# Shaping a nanobody against a Ferrimonas host attachment protein

The target is a host attachment protein from Ferrimonas, and the sequence used here may be a single domain of it. The site under study spans strands, helices and loops on its surface. The binder is a nanobody of 116 residues, with three variable loops, CDR1 to CDR3, on a conserved framework.

Target sequence: MPDTWVLVADSCHARFFTNEQASGPIVEQYALTNPSGRLHRGDIVSDRQGHNRKGDMGHEAKAQQEGISRFASSVCETLEQARNEGELGKLYVVAPPQFLGELRKHQSTPLQKHVAQELGKNLATSDVDTIRDALPNRL

Starting nanobody: EVQLVESGGGQVETGGSLRLSCQASGSTSSLTQQAWFRQRPGKEREFVATIVIRYGPPTYGSSVKGRFTISRDNAKSTVYLQMNSLKPEDTAVYYCYASDRLTDSWGQGTQVTVSS

This is the structural model for those sequences.
């Protein structure tokens, strides 16, 4: 019987946990970082004095959104591969509401059927005990 | 800690091909992801391609999709970037990137120059 998975993510980080026993612990097995997030630190971008130059605001926002969309796609492809290999049982998704929306855009119908519950919280940097406490007692 | 060394850069004509390598050493068993970035003259560093170790297909920046292929040799802890149908706008310093749960690392970069 394939394990239950827990995805805990935001637009910059995705952490993948498994749970073998329904009331037992979760164990972090894998993690991804949005590579585009490493390019867009505020103090580096702000070298241009103040905010964006006039006319560039839409271009930079679009580039950032494309990076977030690409990251959500990569996260969903990771889950899809696990599903195709028979490793994915039930799936719990913990992410901020905006990123949950991005993830749904990239989930196939078969992958969506694995989703047992979504939690609209940003726990991507939380310790494992905090994450486990936010989940149902039995997974 | 992981150290990254790029190789395979050089000069090539438009339409040509080049293969970059990035060998990782040190604590490589904890890596989950490797990637390529590039910095074109006068531009900020930009995403080129990433590969997720163990799961998922690679992903690519829109300007290189269909022309570049990232792959990994797990036994050698080496990631490759096969660059086909090269254009002058692909001229850049290419950087290898790797990450795990705790840290990320960057290579020193390798120059690729595409002549018309």
């Amino acid at each position: 019987m394939p394990d239950t998975w827990v995805l805990v993510a935001d637009s910059c980080h995705a952490r993948f946990f498994t749970n073998e026993q329904a009331s037992g612990p979760i164990v972090e097995q894998y993690a991804l970082t949005n590579p585009s997030g490493r390019l867009h630190r505020g103090d580096i971008v702000s070298d241009r004095q103040g905010h964006n130059r006039k006319g560039d605001m839409g271009h930079e926002a679009k580039a950032q959104q494309e990076g977030i969309s690409r990251f959500a796609s990569s996260v969903c492809e990771t889950l899809e591969q696990a599903r195709n290999e028979g490793e994915l049982g039930k799936l719990y998704v913990v992410a901020p509401p905006q990123f949950l929306g991005e993830l749904r855009k990239h989930q196939s119908t078969p992958l969506q059927k694995h989703v047992a519950q979504e939690l609209g919280k940003n726990l991507a940097t939380s310790d494992v005990d905090t994450i486990r406490d936010a989940l149902p007692n039995r997974l | 800690e992981v150290q990254l060394v790029e190789s395979g850069g050089g000069q090539v004509e438009t339409g040509g091909s080049l293969r970059l390598s990035c060998q990782a050493s040190g604590s490589t068993s904890s890596l989950t992801q490797q990637a390529w970035f590039r910095q074109r003259p006068g531009k900020e560093r930009e995403f080129v391609a990433t590969i997720v170790i163990r799961y998922g297909p690679p992903t690519y920046g829109s300007s290189v999709k269909g022309r570049f292929t990232i792959s990994r040799d797990n036994a050698k802890s080496t990631v490759y970037l096969q660059m086909n149908s090269l254009k002058p706008e692909d001229t850049a310093v290419y950087y290898c990137y790797a990450s795990d749960r705790l840290t990320d690392s960057w290579g020193q970069g390798t120059q690729v120059t595409v002549s018309s």

Residues are numbered sequentially along each chain, without an antibody numbering scheme. All structures and binding outcomes described here come from computation, and none has been measured. Each mutant is made from the best design so far and compared with it, beginning with a starting nanobody that the modelling cannot place reliably on the target.

## CDR1 and CDR2

The first mutant carries Q33V in CDR1, which on this prediction would make binding weaker. A polar side chain that can form hydrogen bonds gives way to a short, branched hydrocarbon. Neither version settles into a dependable position on the target, so no contact accounts for the difference. The binder keeps Q33.

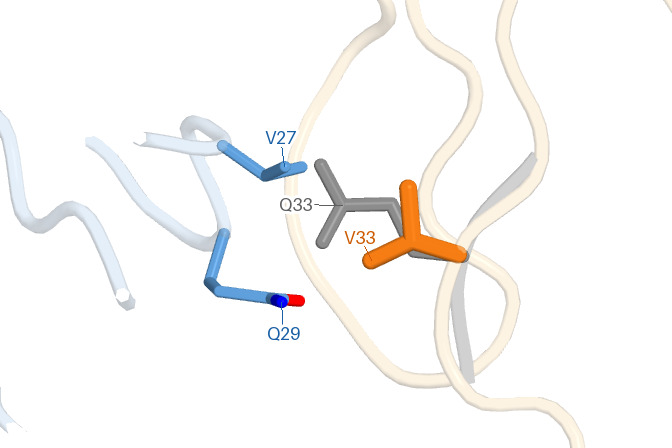
Q33V beside target V27 and Q29, with the old binder superimposed on the new pose, the old side chain in gray, the new one in orange and target residues in blue. Throughout, dashed lines are the polar contacts of just the one model drawn; a bond that most other predictions lack is treated as absent in the text.

The Y55H mutant, altered in CDR2, is predicted to be a weaker binder than the starting design. Histidine offers a smaller, more polar ring than tyrosine. The placement is again uncertain with either residue, which leaves the cause open, and Y55 stays.

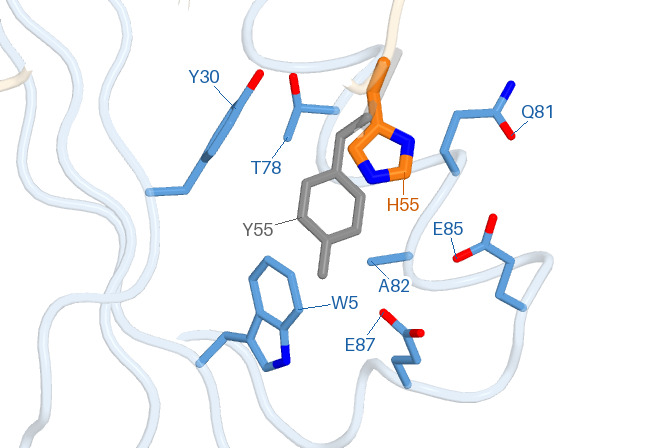
Y55H among target W5, Y30, T78, Q81, A82, E85 and E87.

With P58K in CDR2, the starting design is predicted to be outperformed by a wide margin. The nanobody now takes up a credible position, yet K58 makes no lasting contact with the target. The benefit is presumably indirect: proline restricts the backbone, and removing it may let CDR2 adopt a shape that fits. This mutant becomes the best design so far.

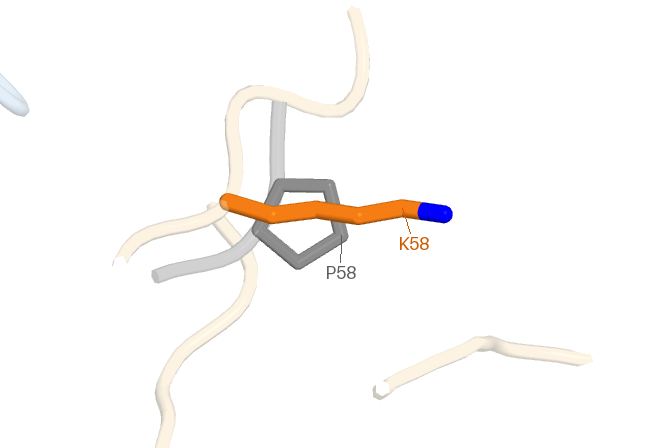
P58K, with no target residue near enough to be drawn.

Combining I53R+Y97N+L102M is predicted to make binding much weaker. Beforehand, I53 in CDR2 grazes target Y30, while in CDR3, Y97 rests against target P35 and R38, and L102 brushes R38. Afterwards the complex has no reliable arrangement. Adding a charge at 53 or losing the ring at 97 could be responsible, but the effects cannot be separated. All three replacements are discarded.

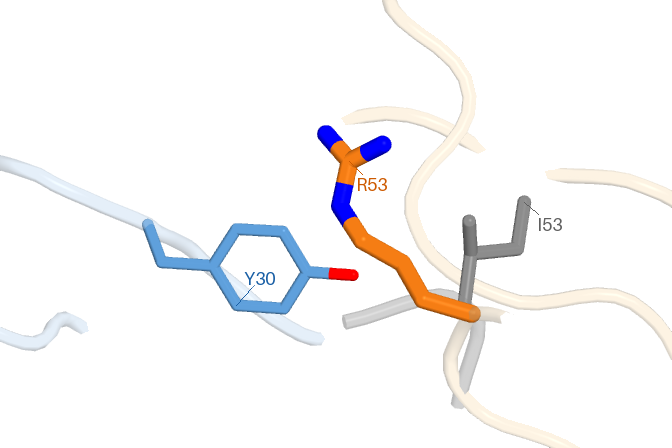
I53R beside target Y30, with the mutant superimposed on the earlier design's pose.

## The helical face and the flanking loops

Against the best design so far, the P57V mutant is expected to be the stronger binder. P57 in CDR2 lies against E77 and T78 on a target helix, whereas valine retains only the E77 contact. Elsewhere, the backbone of binder I53 gains a hydrogen bond to target Y30, binder T32 stops packing against target A31, and binder Y97 and D104 draw away from target R38.

Since contacts are lost as well as gained, the advantage may lie in how the loop sits. As at position 58, removing a proline plausibly frees the CDR2 backbone. P57V is carried forward.

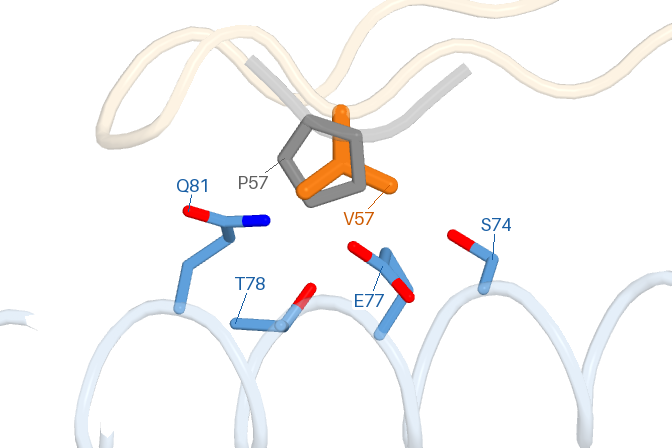
P57V facing target S74, E77, T78 and Q81.

If L31I+G56S+D104E is introduced, the best design so far is expected to be surpassed. Binder positions 31 in CDR1 and 56 in CDR2 have no persistent target contact before or after. In CDR3, D104 also has none, but E104 forms a salt bridge with target R38. Meanwhile, binder R101 comes close to the like-charged target R15, and binder Q33 loses its packing against target L32.

Glutamate is one methylene longer than aspartate, which may be what brings its charge within reach of the arginine. That is an attractive explanation, although no mutant tests D104E alone. All three replacements are retained.

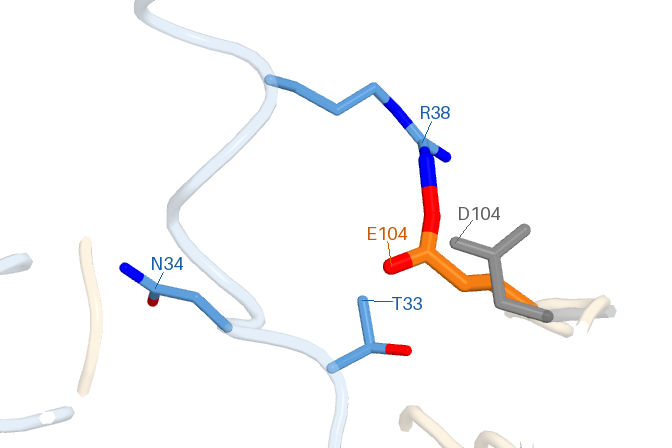
D104E near target T33, N34 and R38.

The replacement I53F in CDR2 would, by this prediction, strengthen binding. I53 only skims target Y30 in the preceding model, while F53 makes a backbone hydrogen bond to it. Binder R45, in the framework, also comes to lie against target L39, and binder E104 against target T33.

The phenyl ring cannot itself supply that hydrogen bond, which has already appeared once with isoleucine here. Phenylalanine may instead help hold the main chain in a suitable position. The design with F53 becomes the best so far.

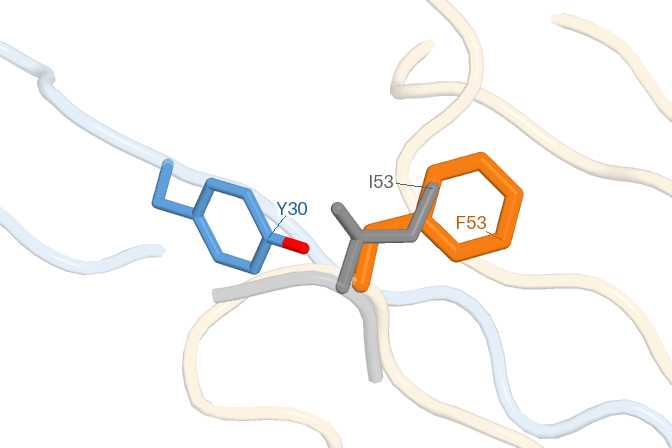
I53F next to target Y30.

## CDR2 between strand and helix

The T50E+R54A+T59D mutant, with all three replacements in CDR2, is predicted to bind more weakly than the best design so far. T50 lightly touches target P35, and E50 instead forms a hydrogen bond to target S74. R54 packs against target Y30, bonds to it through the backbone and makes a salt bridge with target E87, but alanine keeps only the packing. D59 lies against target R70 as threonine does, and binder Q33 gains contact with target T33.

The lost interactions at 54 may contribute, as may making the loop more negative beside a helix that bears E77 and E85. No single replacement can be blamed, and none is kept.

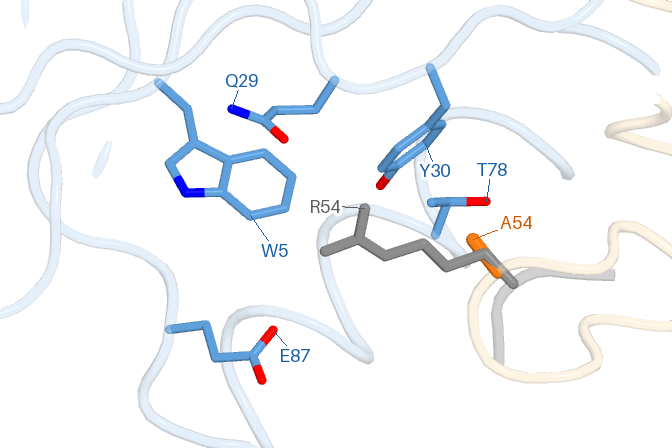
R54A with target W5, Q29, Y30, T78 and E87.

With Y55V, the best design so far is predicted to remain by far the better binder. Binder Y55 spreads across T78, Q81, A82 and E85 of the target helix and forms a hydrogen bond to E87 in the adjoining loop. Valine reaches only T78 and Q81. Farther away, binder T59 parts from target R70 and binder E104 from target T33.

A short aliphatic side chain apparently cannot cover this stretch of helix, and it has no group to offer E87. Tyrosine is retained.

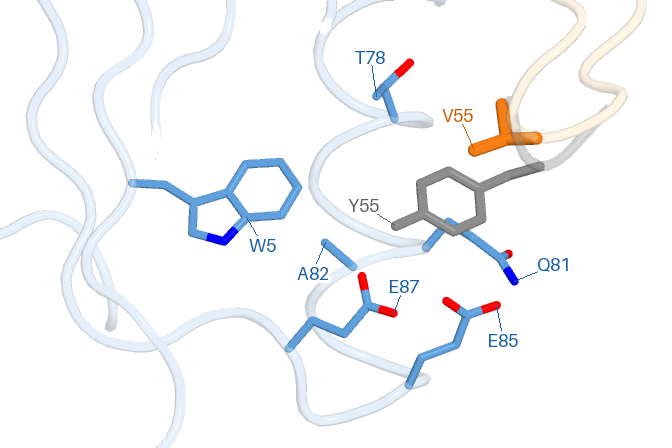
Y55V beside target W5, T78, Q81, A82, E85 and E87.

## CDR3 and CDR2 on either side of the site

In CDR3, S99T is predicted to weaken binding greatly. Serine and threonine both make only glancing contact with target T33, so the visible differences lie elsewhere. Binder F53 loses its backbone hydrogen bond to target Y30 and binder E104 leaves target T33, while framework F47 gains contact with target P35.

Threonine adds just a methyl group, but it branches close to the backbone. It may crowd CDR3 and shift the way the whole nanobody sits. S99 stays.

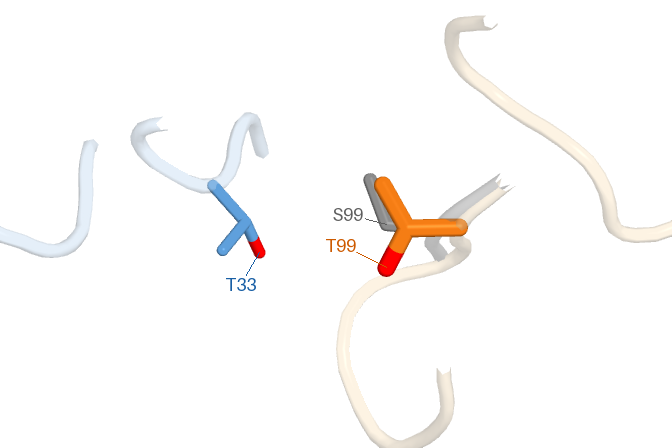
S99T next to target T33.

The Y97G mutant is computed to be about as good a binder as the best design so far. Y97 in CDR3 rests on target P35, and glycine, having no side chain, gives up that contact. Binder F37 also loses its packing against target L39, and the salt bridge between binder E104 and target R38 disappears. In return, the backbone of binder R101 forms a hydrogen bond to target T33.

The ring thus seems dispensable, perhaps because a more flexible loop can compensate. With no predicted gain, the replacement is not adopted.

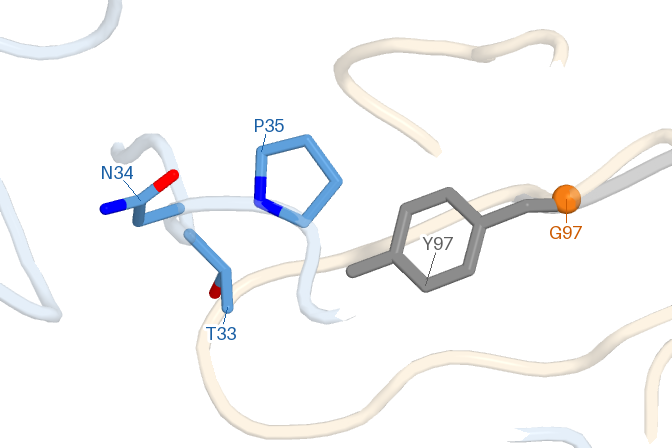
Y97G near target T33, N34 and P35.

If Y55F is made in CDR2, the best design so far is expected to stay ahead. Phenylalanine covers the same target residues, T78, Q81, A82 and E85, and touches E87, but it lacks the hydroxyl needed to form a hydrogen bond there.

This mutant helps separate the two roles of tyrosine. Removing only the hydroxyl has a clear predicted cost, and losing the ring too, as in Y55V, costs much more. Both parts appear useful, so Y55 is kept.

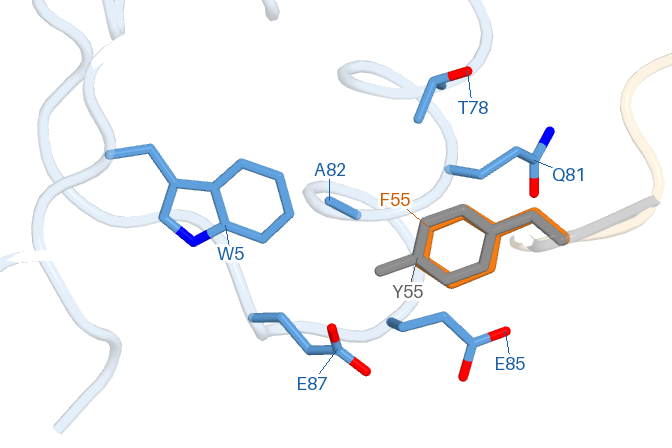
Y55F among target W5, T78, Q81, A82, E85 and E87.

On this prediction, T50I+V52R+Y55I in CDR2 would make binding far weaker. In the parent, T50 grazes target P35, V52 nestles against target Y30 and L32, and Y55 makes its helix contacts and its hydrogen bond to E87. The mutant can no longer be placed with any confidence.

Isoleucine at 55 probably shares the shortcomings of valine, and a long, charged arginine at 52 looks poorly suited to a hydrophobic patch. Their individual shares are unknown, as is that of T50I, and the set is dropped.

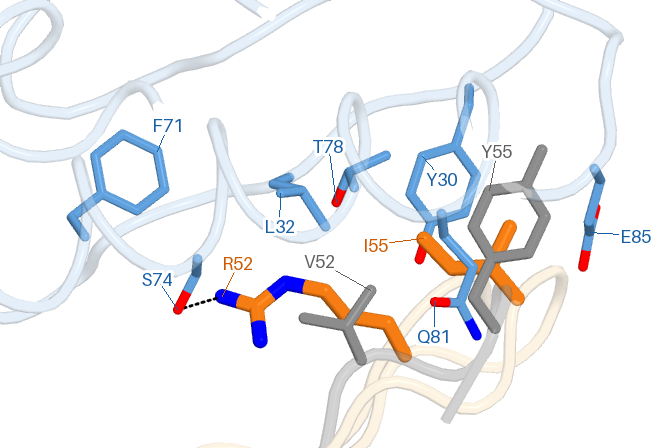
Y55I and V52R with target Y30, L32, F71, S74, T78, Q81 and E85.

The R54K mutant in CDR2 is expected to bind about as well as the best design so far. Lysine preserves the packing and the backbone hydrogen bond to target Y30, but not the salt bridge to target E87. Binder F37 and R45 also lose touch with target L39, and binder E104 loses its salt bridge to target R38.

Neither salt bridge therefore looks essential. What may matter more at 54 is the fit against Y30, which both long, positive side chains maintain. The binder keeps R54.

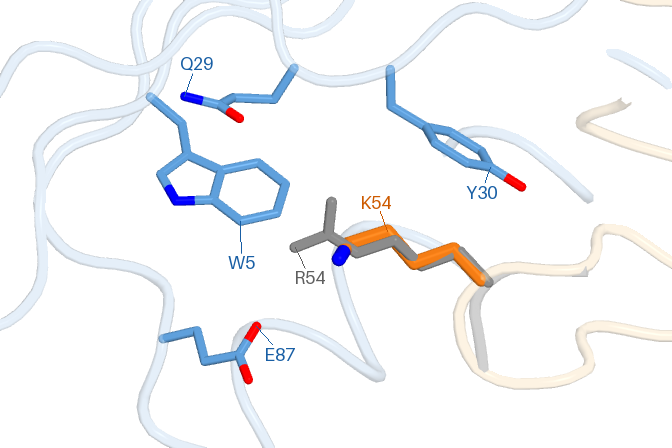
R54K beside target W5, Q29, Y30 and E87.

With T32S+V57M+T59Q, the best design so far should remain the better binder, according to the modelling. In CDR1, S32 reproduces the contacts of threonine, packing against target Y30 and forming hydrogen bonds with it and with the backbone of target A31. In CDR2, M57 reaches target T78 as well as E77. Q59 stays against target R70 and adds hydrogen bonds to the R70 backbone and to target S73.

Elsewhere, binder R101 gains a backbone hydrogen bond to target T33 but stops packing against target E28, and binder F53 loses its backbone bond to target Y30. These losses may outweigh the new contacts on the helix, though the responsible replacement is unclear. None is carried forward.

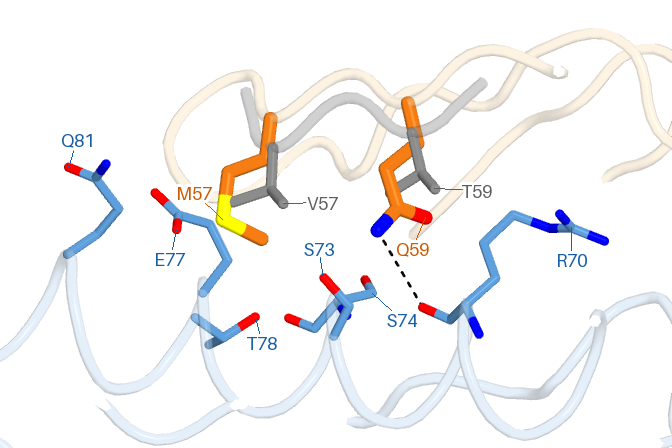
V57M and T59Q along target R70, S73, S74, E77, T78 and Q81.

Back in CDR3, S99V is predicted to make binding much weaker. Valine packs against target T33, which serine only brushes, and binder R101 moves away from the like-charged target R15. Both changes look helpful in isolation. However, R101 also loses contact with target A31 and binder E104 with target T33, while binder F47 again meets target P35.

Valine and threonine have nearly the same shape and produce a similar shift. Because threonine keeps a hydroxyl and still fares badly, branched bulk is a likelier cause than lost polarity. Serine is retained.

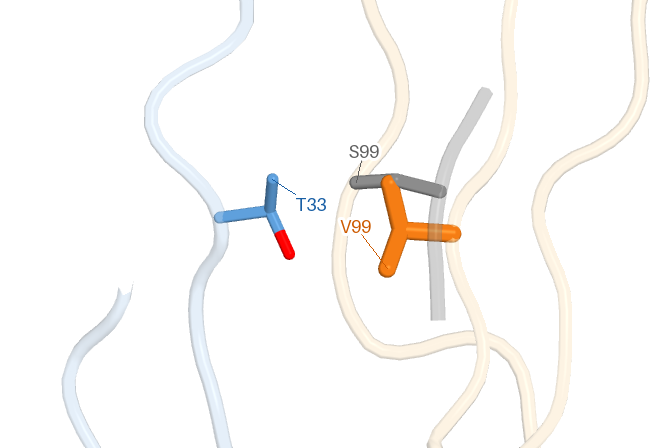
S99V next to target T33.

Compared with the best design so far, the Y97F mutant in CDR3 is modelled as the weaker binder. Both rings lie against target P35, and no other contact changes. The contacts do not explain why removing the hydroxyl should hurt when removing the entire side chain, in Y97G, makes little predicted difference. Y97 stays.

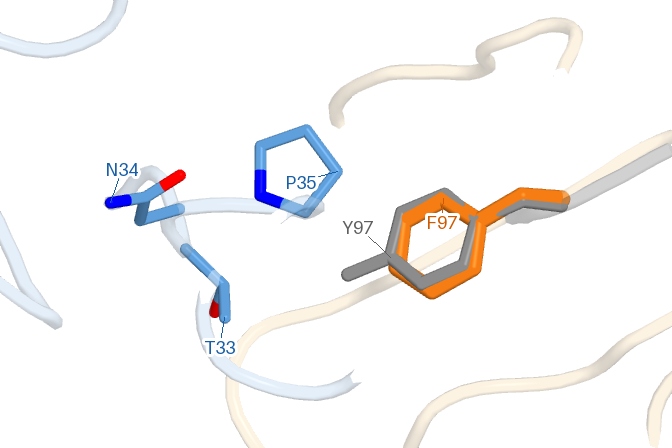
Y97F near target T33, N34 and P35.

## The assembled interface

The best design overall carries L31I+I53F+G56S+P57V+P58K+D104E. It is predicted to bind far more strongly than the starting nanobody, and its interface is modelled with confidence.

Final nanobody: EVQLVESGGGQVETGGSLRLSCQASGSTSSITQQAWFRQRPGKEREFVATIVFRYSVKTYGSSVKGRFTISRDNAKSTVYLQMNSLKPEDTAVYYCYASDRLTESWGQGTQVTVSS

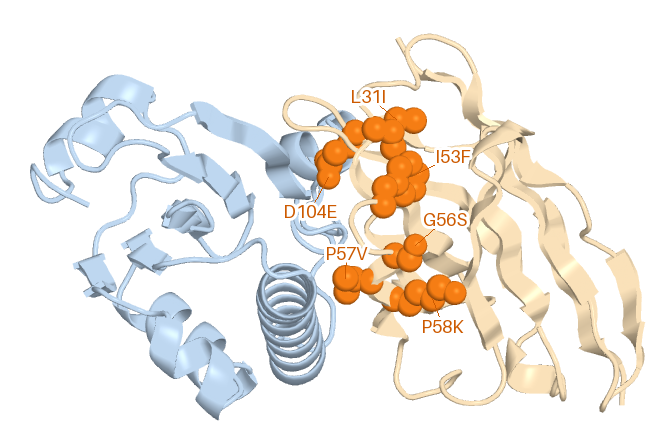
The whole final complex, with the target in pale blue, the binder in pale orange and the side chains that differ from the start as orange spheres.

The predictions favor a binder that grips the target strand from Y30 to T33 while covering the neighbouring helix. Binder T32, F53 and R54 make backbone hydrogen bonds to target Y30, and the small hydrophobic V52 lies against target Y30 and L32. Phenylalanine is preferred to isoleucine at 53, and either arginine or lysine serves at 54. The clearest side-chain preference is for tyrosine at 55, with its ring on target T78, Q81, A82 and E85 and its hydroxyl at E87.

Along the strand and the loop beyond it, binder Q33, D100 and R101 contact the target, and framework F37 rests on target P35 and L39. Glutamate at 104 can reach target R38, although mutants lacking that salt bridge can fare equally well. Position 99 favors the small, unbranched serine, and position 97 accepts tyrosine or glycine better than phenylalanine.

The predictions argue against proline at binder positions 57 and 58, threonine or valine at 99, and any of the tested substitutes for tyrosine at 55. They also give little reason to pursue extra local contacts when these come at the expense of the backbone bonding to target Y30 or the seating of CDR3.